# Designing a minibinder against an EVE domain-containing protein

The target is an EVE domain-containing protein.

Target sequence: MSSNVFLVPYDSETFERTVLSEVDLSDYPDRPDELSGSESARFWGVEAGSSTETYFEKMDEGDLLLFYHEDEYVGTGRVGTTFTDTDEWASTTFWDDEPATLIYTVEDFTATSVPKAAVNTVFDYSDGYNPSGLIRVADNRVDNTLEAIELAVKQYT

Starting binder: ETKLEKIVKSLEKILKKLEKKVEEAAKLDDPDIKKLFKEFKEALVIVLVLMKKIMNNGGKEDKKTKKYKKRVDKGLEVLFKLFDKIMKIAEEKN

Predicted starting complex, target first:
């Protein structure tokens, strides 16, 4: 059972509100039903109808997430639950009305500071490769990389 | 276990010893050491990743492994030069 790997670049400070910080859901009784069973959550979003929606559709529970910002990978996590936020709750409450309604929760979040060249080397990208949006790493790049990713993260913790 | 795998395991042990010495030197809080230490750590993680990819490929002599070996060789040269510079500055401060 191989997990997918997703590279998740971000450029909005709203990422800090729901991924770098864990949201206390007890403060939000109007939260979506899909979050009603948890006291807290980390989560991020994808715009419906965007070119990256197809990558969101491939997310399964337990898939690896590598969060990218300004030449480094700043965190790791695992996909939890995916759902459509039809009332735009996350957008209006946390993301300054950005139109991201395809939501995934982030489990086992670990902050890190791994240079992009190390992760690029793991997946056989060129050293200067920058993901421009949500990317599912191709299967032939993921094969036998779990130990290398763990090594890179461990080196910078 | 192939000959290449044995070499890679031996190199990993050597690099771990070098890393420990460089980490001790970095405790001196010298700006030149801090800059070189950052460069050393960045080069080290790439070399260690490449060595892991060689091991995960079973040490086979294929096109991928030859590419990884060439990058490891270049990376080792950089690491040893950085190590020598760091240790020289640390000796001057001691």
């Amino acid at each position: 059972m191989s997990s997918n790997v997703f590279l998740v670049p971000y450029d909005s400070e709203t990422f800090e509100r729901t991924v770098l910080s864990e949201v206390d859901l007890s403060d939000y009784p109007d939260r979506p039903d899909e979050l009603s069973g948890s006291e807290s959550a980390r989560f991020w979003g994808v715009e419906a109808g965007s070119s990256t929606e197809t990558y969101f559709e491939k997310m399964d529970e337990g898939d690896l997430l590598l969060f990218y910002h300004e030449d480094e990978y700043v965190g790791t996590g695992r996909v939890g639950t995916t759902f459509t936020d039809t009332d735009e709750w996350a957008s209006t409450t946390f993301w300054d009305d950005e139109p991201a309604t395809l939501i995934y929760t982030v489990e086992d979040f670990t902050a890190t500071s791994v240079p992009k060249a190390a992760v690029n080397t793991v997946f056989d990208y060129s050293d200067g490769y920058n993901p421009s949006g949500l990317i599912r790493v191709a299967d032939n790049r993921v094969d036998n990389t779990l130990e290398a990713i763990e090594l890179a993260v461990k080196q910078y913790t | 276990e192939t000959k290449l795998e044995k070499i890679v395991k031996s190199l990993e042990k050597i690099l771990k010893k070098l890393e420990k010495k460089v980490e001790e030197a970095a405790k001196l809080d010298d700006p030149d050491i801090k800059k070189l230490f950052k460069e050393f750590k960045e080069a080290l993680v790439i070399v260690l990743v490449l060595m892991k990819k060689i091991m995960n490929n079973g040490g086979k002599e294929d096109k991928k492994t030859k590419k990884y070996k060439k990058r490891v060789d270049k990376g080792l040269e950089v690491l040893f030069k950085l190590f020598d510079k760091i240790m020289k500055i640390a000796e001057e401060k001691n």

All structures and changes in binding described here are computed predictions, and none was checked by experiment.

## Helix 3 and the contacts around Y156

Step 1 swaps K69→E in the binder's helix 3, for a large predicted gain. The starting design has no reliable docked pose, whereas this variant can be placed on the target. E69 itself makes no lasting contact there, so contacts don't explain the gain. Reversing a charge in this lysine-rich stretch may ease repulsion within the helix. This variant becomes the incumbent, the design that new swaps are made on and compared with.

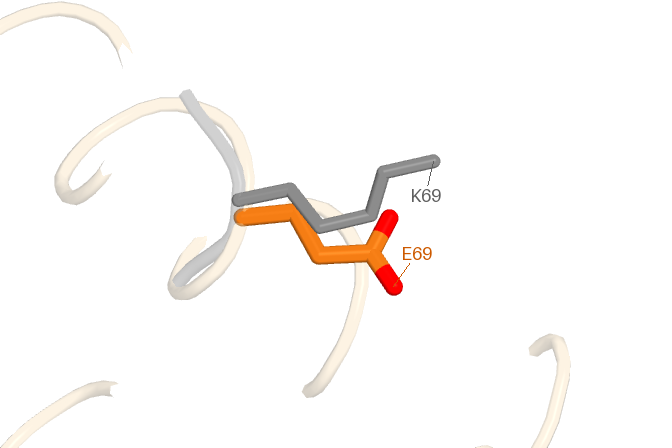
K69→E, with no target residue near enough to draw; close-ups show the old side chain in gray, the new in orange and target residues in blue. In every panel, a dashed line is a polar contact in that particular model; the description keeps to bonds found in a majority of the models.

Step 2, E42→Y in helix 2, is predicted to be strongly deleterious. E42 rests against the target's P115, and its backbone hydrogen-bonds to the target's Y156. With tyrosine, no dependable pose emerges. A side-chain swap could in principle preserve a backbone bond, so the long, rigid side chain may simply fit badly here.

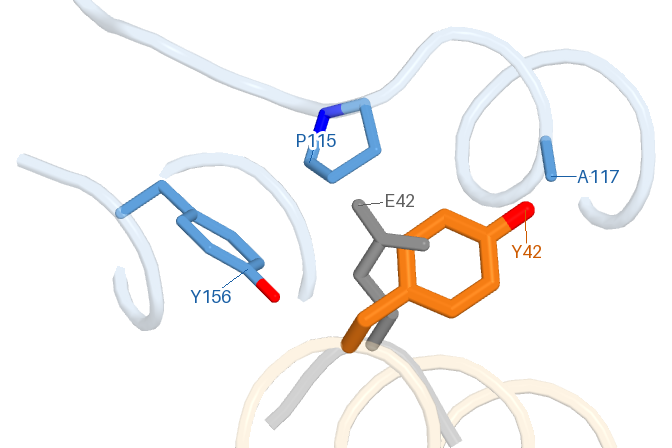
E42→Y beside target residues P115, A117 and Y156.

In step 3, Y68→L in helix 3 brings a large predicted loss. The tyrosine hydrogen-bonds to D124 in a target loop, and the variant cannot be placed reliably. Leucine has no group to donate that bond, which probably makes it a poor partner for a carboxylate.

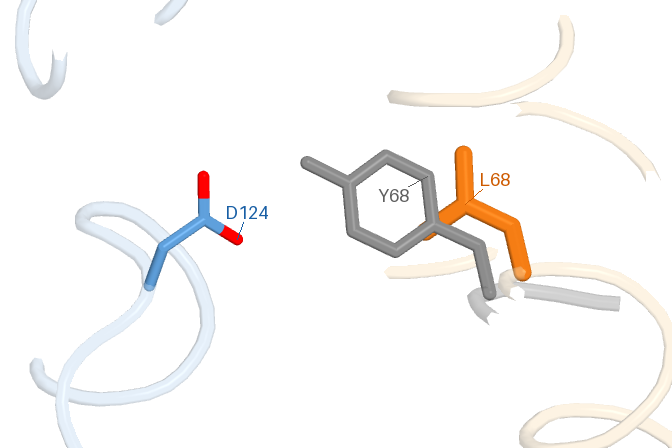
Y68→L with target D124, the variant overlaid on the earlier pose.

Step 4 combines L48→I with Y68→K, and the predicted loss is large. The incumbent's L48 lies against the target's L151 and Q155, while Y68 bonds to D124. Lysine could in principle pair with that aspartate, yet the docking becomes uncertain. Since isoleucine also changes the shape at 48, neither swap can be blamed alone.

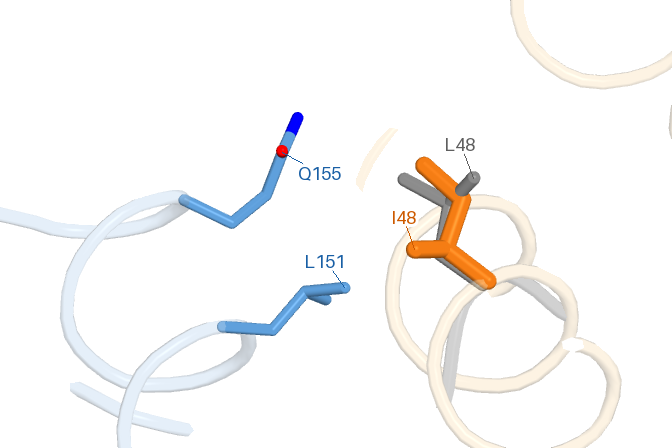
L48→I with target L151 and Q155, the variant overlaid on the earlier pose.

## The helix 2 face and its surroundings

Step 5 makes V49→F, which is predicted to be deleterious. V49 nestles against T121 and V122 on a target helix. The variant docks differently, leaving F49 without a consistent partner. The likely reading is that a phenyl ring is too bulky for the place valine occupies.

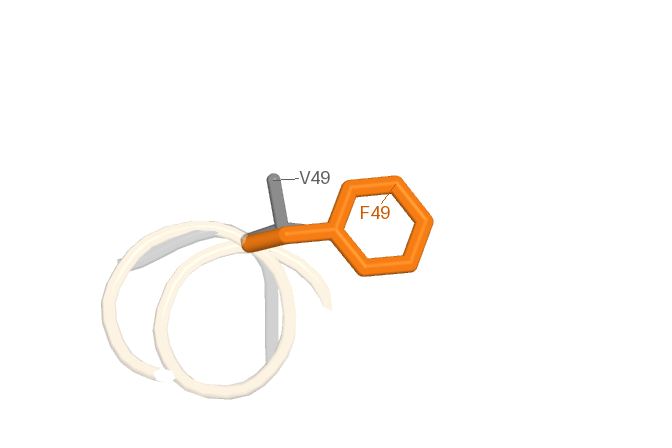
V49→F, with the old binder overlaid on the new pose and no target residue in range.

Step 6 pairs K41→V with L48→I and gives a predicted loss. Position 41 trades its backbone hydrogen bond to target Y156 for contact with Q155, while I48 keeps target L151 but gives up Q155. The binder's K52 gains a salt bridge to E147 but leaves A148, and its V45 and K53 lose their packing with A118 and V122, respectively. The new ion pair apparently cannot make up for a looser fit along the helix.

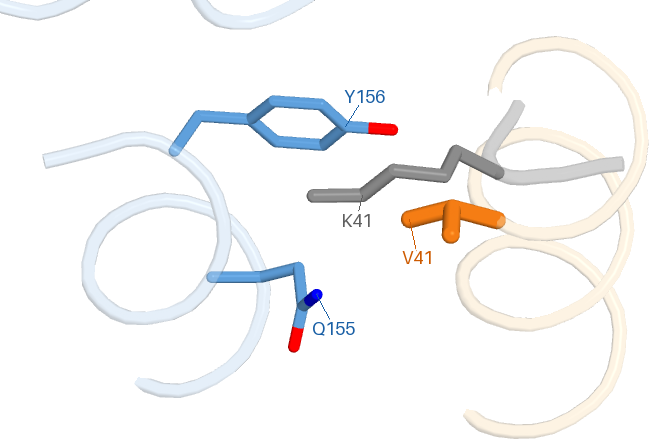
K41→V beside target Q155 and Y156.

For step 7, K64→D in helix 3, the result is a predicted loss. K64 forms a salt bridge with the target's D124. Aspartate has no persistent contact, and the binder adopts another pose. Turning an attractive pair into like charges is a plausible cause.

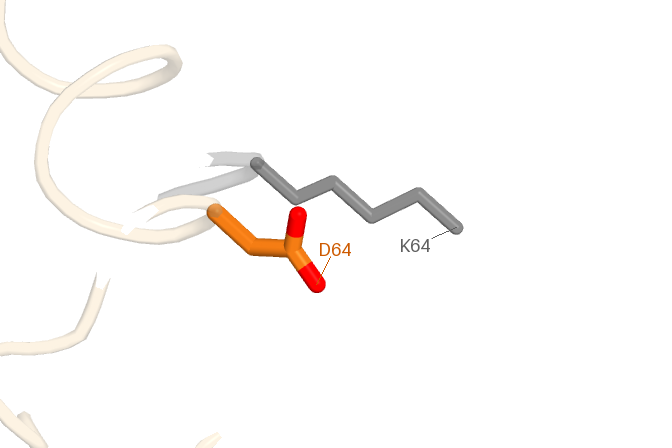
K64→D, with the old binder overlaid on the new pose and no target residue nearby.

Step 8, F40→W in helix 2, is predicted to be beneficial. Neither ring engages the target consistently, and the only contact change is that the binder's V45 leaves target A118, so the interface offers no explanation. The larger ring might improve the binder's internal packing. W40 joins E69 in the incumbent.

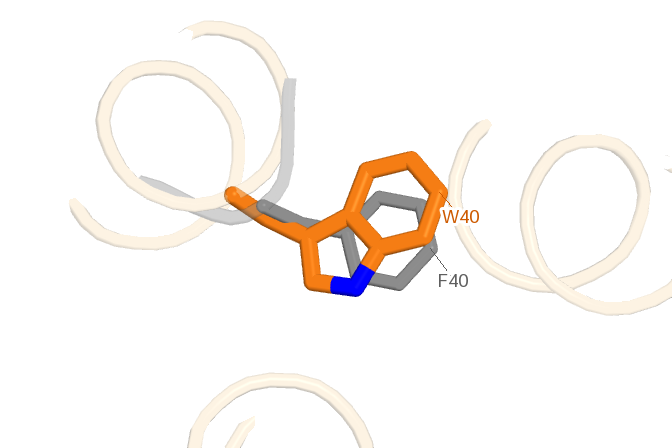
F40→W, with no target residue close enough to show.

Step 9 introduces E42→W and N57→S together, for a large predicted loss. E42 had been touching target P115 and Y156, N57 had no regular partner, and the variant has no trustworthy pose. Tryptophan is the likelier cause, given the tyrosine result, but this step doesn't separate it from the serine.

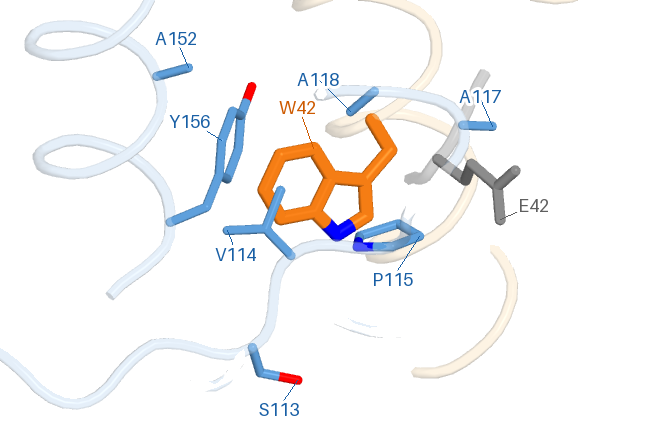
E42→W among target residues including P115, A117, A118 and Y156.

The swaps in step 10, I46→K and K53→Y, are predicted to be strongly deleterious. I46 covers the target's A117 and T121. K53 lies against target V122, hydrogen-bonds to its backbone and forms a salt bridge with D124. The variant docks unreliably, and either swap could be responsible: one puts a charge on a largely nonpolar patch, and the other removes a charge from beside an acid.

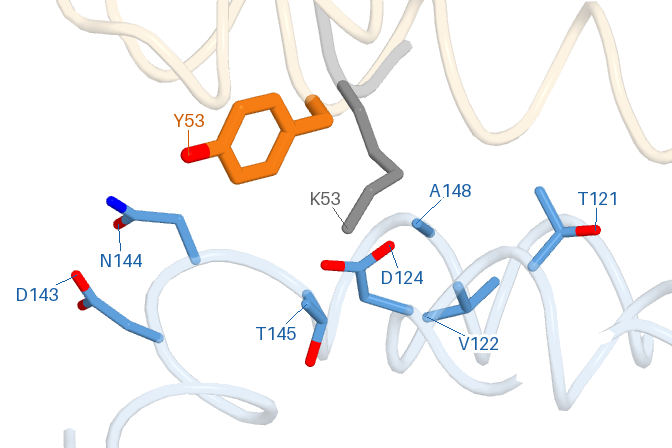
K53→Y with target residues including T121, V122, D124 and N144.

Step 11 combines V49→L with K52→E, and a large predicted loss follows. V49 had met target T121 and V122, while K52 had stretched along E147, A148 and L151. No clear pose remains. Glutamate may be repelled by E147, and leucine branches farther from the backbone than valine, but their effects can't be told apart.

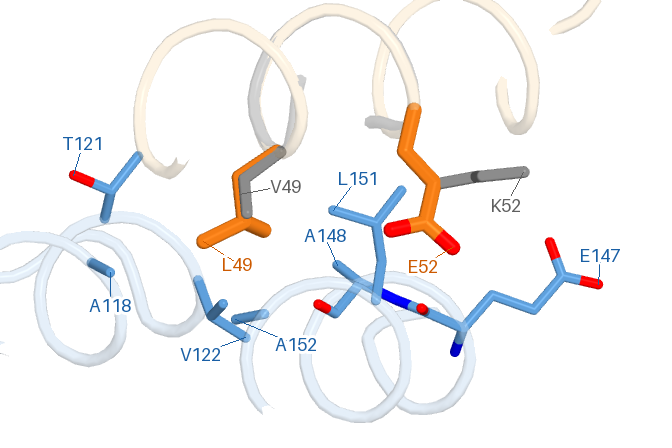
V49→L and K52→E overlaid on the earlier pose, with target residues including T121, V122, E147 and L151.

## Helix 1 and the central hydrophobic patch

Step 12, E19→A in helix 1, produces a large predicted loss. E19 only grazes the target's Q155, yet the alanine variant cannot be docked with any certainty. So faint a contact doesn't account for the result. The glutamate may instead help balance the binder's many lysines.

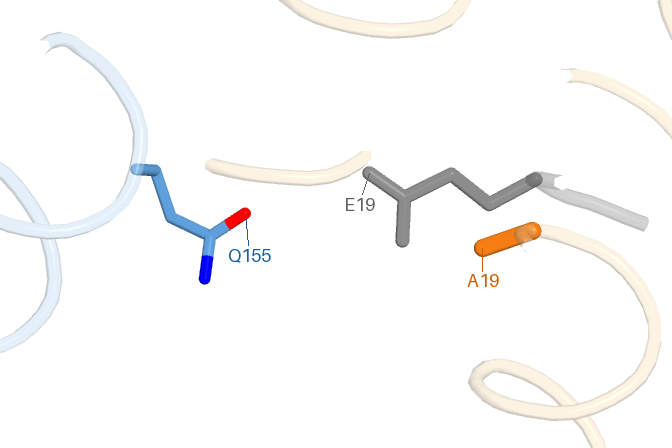
E19→A near target Q155.

In step 13, T2→S and V49→I together yield a predicted gain. Position 2 makes no sustained contact before or after. I49 keeps the target's T121 and V122 and also reaches A118, although the binder's V45 loses A152. Isoleucine retains valine's branching next to the backbone and adds one carbon, which may fill the space without the bulk of phenylalanine. That makes it the more plausible contributor, though neither swap is tested alone. Both are carried into the incumbent.

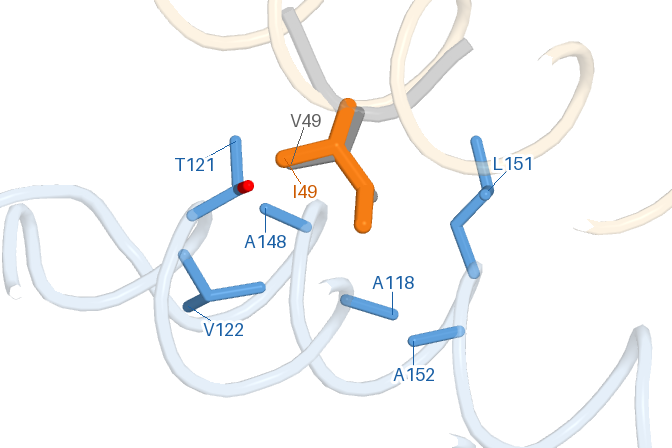
V49→I among target residues including A118, T121, V122 and L151.

## The polar rim and its hydrophobic neighbors

Step 14 swaps Y68→I and is predicted to be strongly deleterious. In this incumbent, Y68 both hydrogen-bonds to the target's D124 and leans against it. With isoleucine the pose is no longer well defined. As with leucine, a nonpolar side chain appears unable to replace a ring that carries a hydroxyl out to the aspartate.

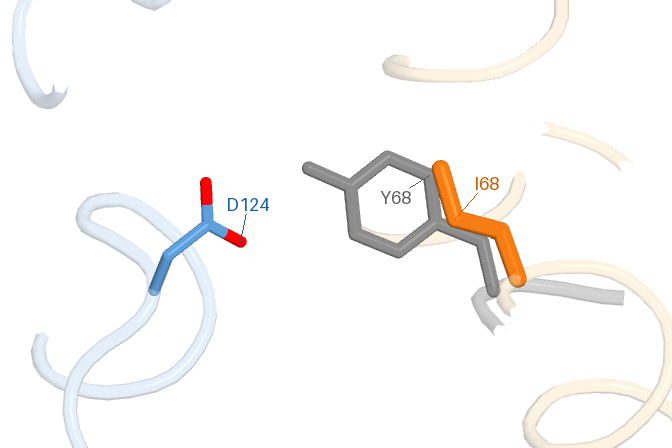
Y68→I with target D124, the variant overlaid on the earlier pose.

Step 15, E42→H, is predicted to be neutral. Histidine keeps the contact with target P115 and both touches and hydrogen-bonds to Y156, while the binder's I46 picks up A118. Position 42 thus seems not to need a negative charge, and it accepts a small polar ring. The added contacts bring no predicted advantage, so the incumbent keeps E42.

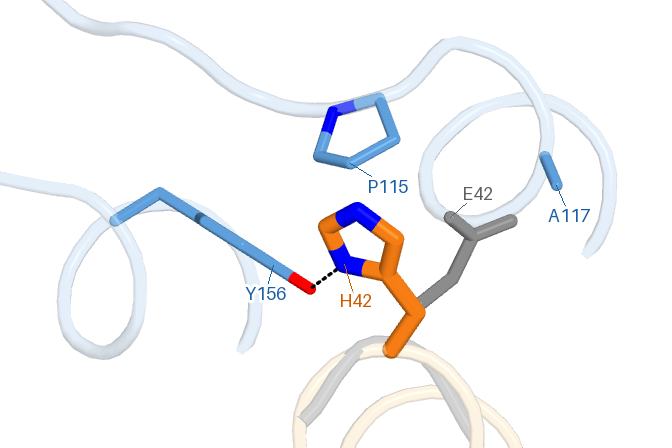
E42→H beside target P115, A117 and Y156.

With I46→K and K52→E, step 16 shows a large predicted loss. I46 had been resting on target A117, and K52 on E147 and L151. The variant finds no convincing pose. A lysine on the nonpolar patch and an acid beside E147 both look unfavorable, but their shares are unknown.

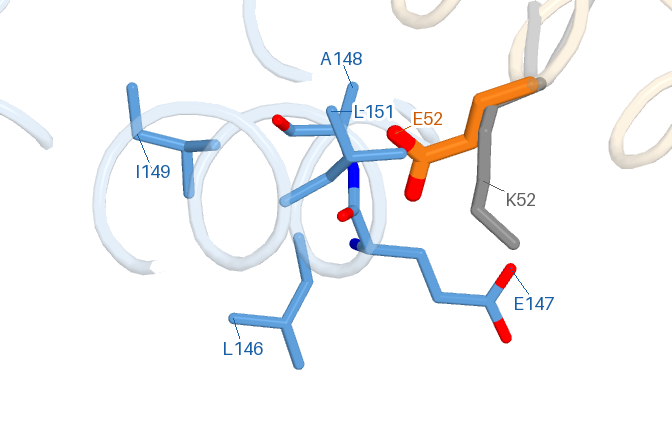
K52→E overlaid on the earlier pose, with target residues including E147, A148 and L151.

Step 17 joins I46→K to N56→D, a pair predicted to be strongly deleterious. The binder shifts to a different pose, in which position 46 has left target A117 and position 56 has lost its hydrogen bond to the backbone of target N144. Neither new residue finds a stable partner. If the asparagine donates that bond, aspartate could not replace it. K46 is common to several predicted losses, which casts suspicion on it without isolating it.

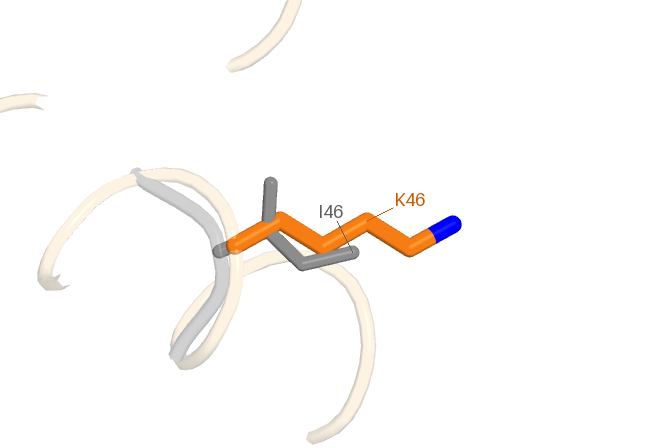
I46→K, with the old binder overlaid on the new pose and no target residue in range.

Step 18 makes E42→V, for a large predicted loss. E42 had its contact with target P115 and its backbone bond to Y156, whereas the valine variant has no secure placement. Bulk alone therefore can't explain this position. Glutamate and histidine may suit it because both are polar and medium-sized, while valine is short and nonpolar and tyrosine and tryptophan are larger.

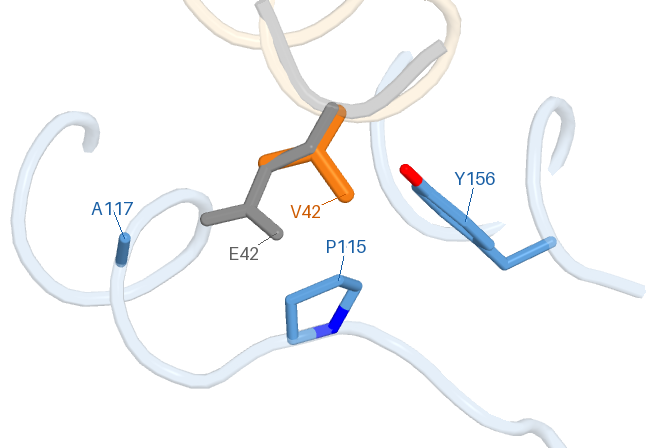
E42→V with target P115, A117 and Y156, the variant overlaid on the earlier pose.

## What the target wants from a binder

The best design overall comes from step 13 and carries T2→S, F40→W, V49→I and K69→E. It shows a large predicted gain over the start, and its interface is modelled with confidence.

Final binder: ESKLEKIVKSLEKILKKLEKKVEEAAKLDDPDIKKLFKEWKEALVIVLILMKKIMNNGGKEDKKTKKYEKRVDKGLEVLFKLFDKIMKIAEEKN

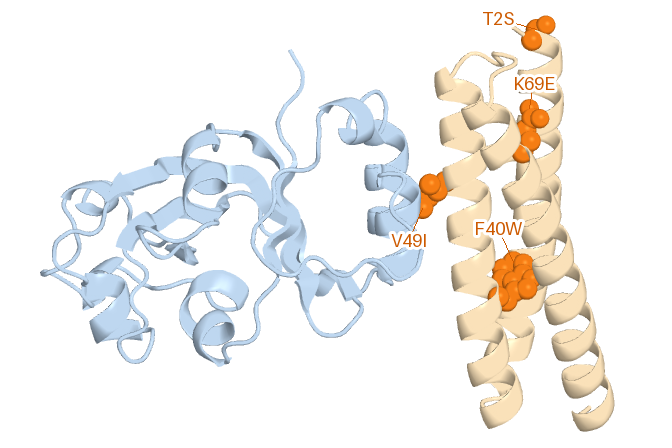
The final complex, with the target in pale blue, the binder in pale orange and side chains that differ from the start as orange spheres.

The predictions favor an aliphatic center on the binder's helix 2. I49 meets the target's A118, T121 and V122, flanked by I46 on A117, L50 on T121, L48 on L151, and V45 on Q155 and Y156. Position 49 does best with a compact branched side chain, isoleucine or valine.

Around that center, they favor well-matched polar residues. At one end, the binder's K41 hydrogen-bonds to the backbone of Q155, and position 42 takes glutamate or histidine beside P115 and Y156. At the other, the binder's K52 lies along E147 and L151, and N56 bonds to the backbone of N144. The target's acidic loop is met by positive charges and hydrogen-bond donors: K53 and Y68 engage D124, while R71 pairs with D127 and bonds to T121. Of these, tyrosine at 68 has the most direct support, while R71 is never varied.

The predictions argue against phenylalanine at binder position 49, tyrosine or valine at 42, aliphatic residues at 68 and aspartate at 64. W42, K46, I48, E52, Y53 and D56 also look risky, though they appear only in paired swaps. Residues with little or no target contact deserve care too, since the predictions favor glutamate at 19 and 69 and tryptophan at 40 for reasons the interface does not reveal.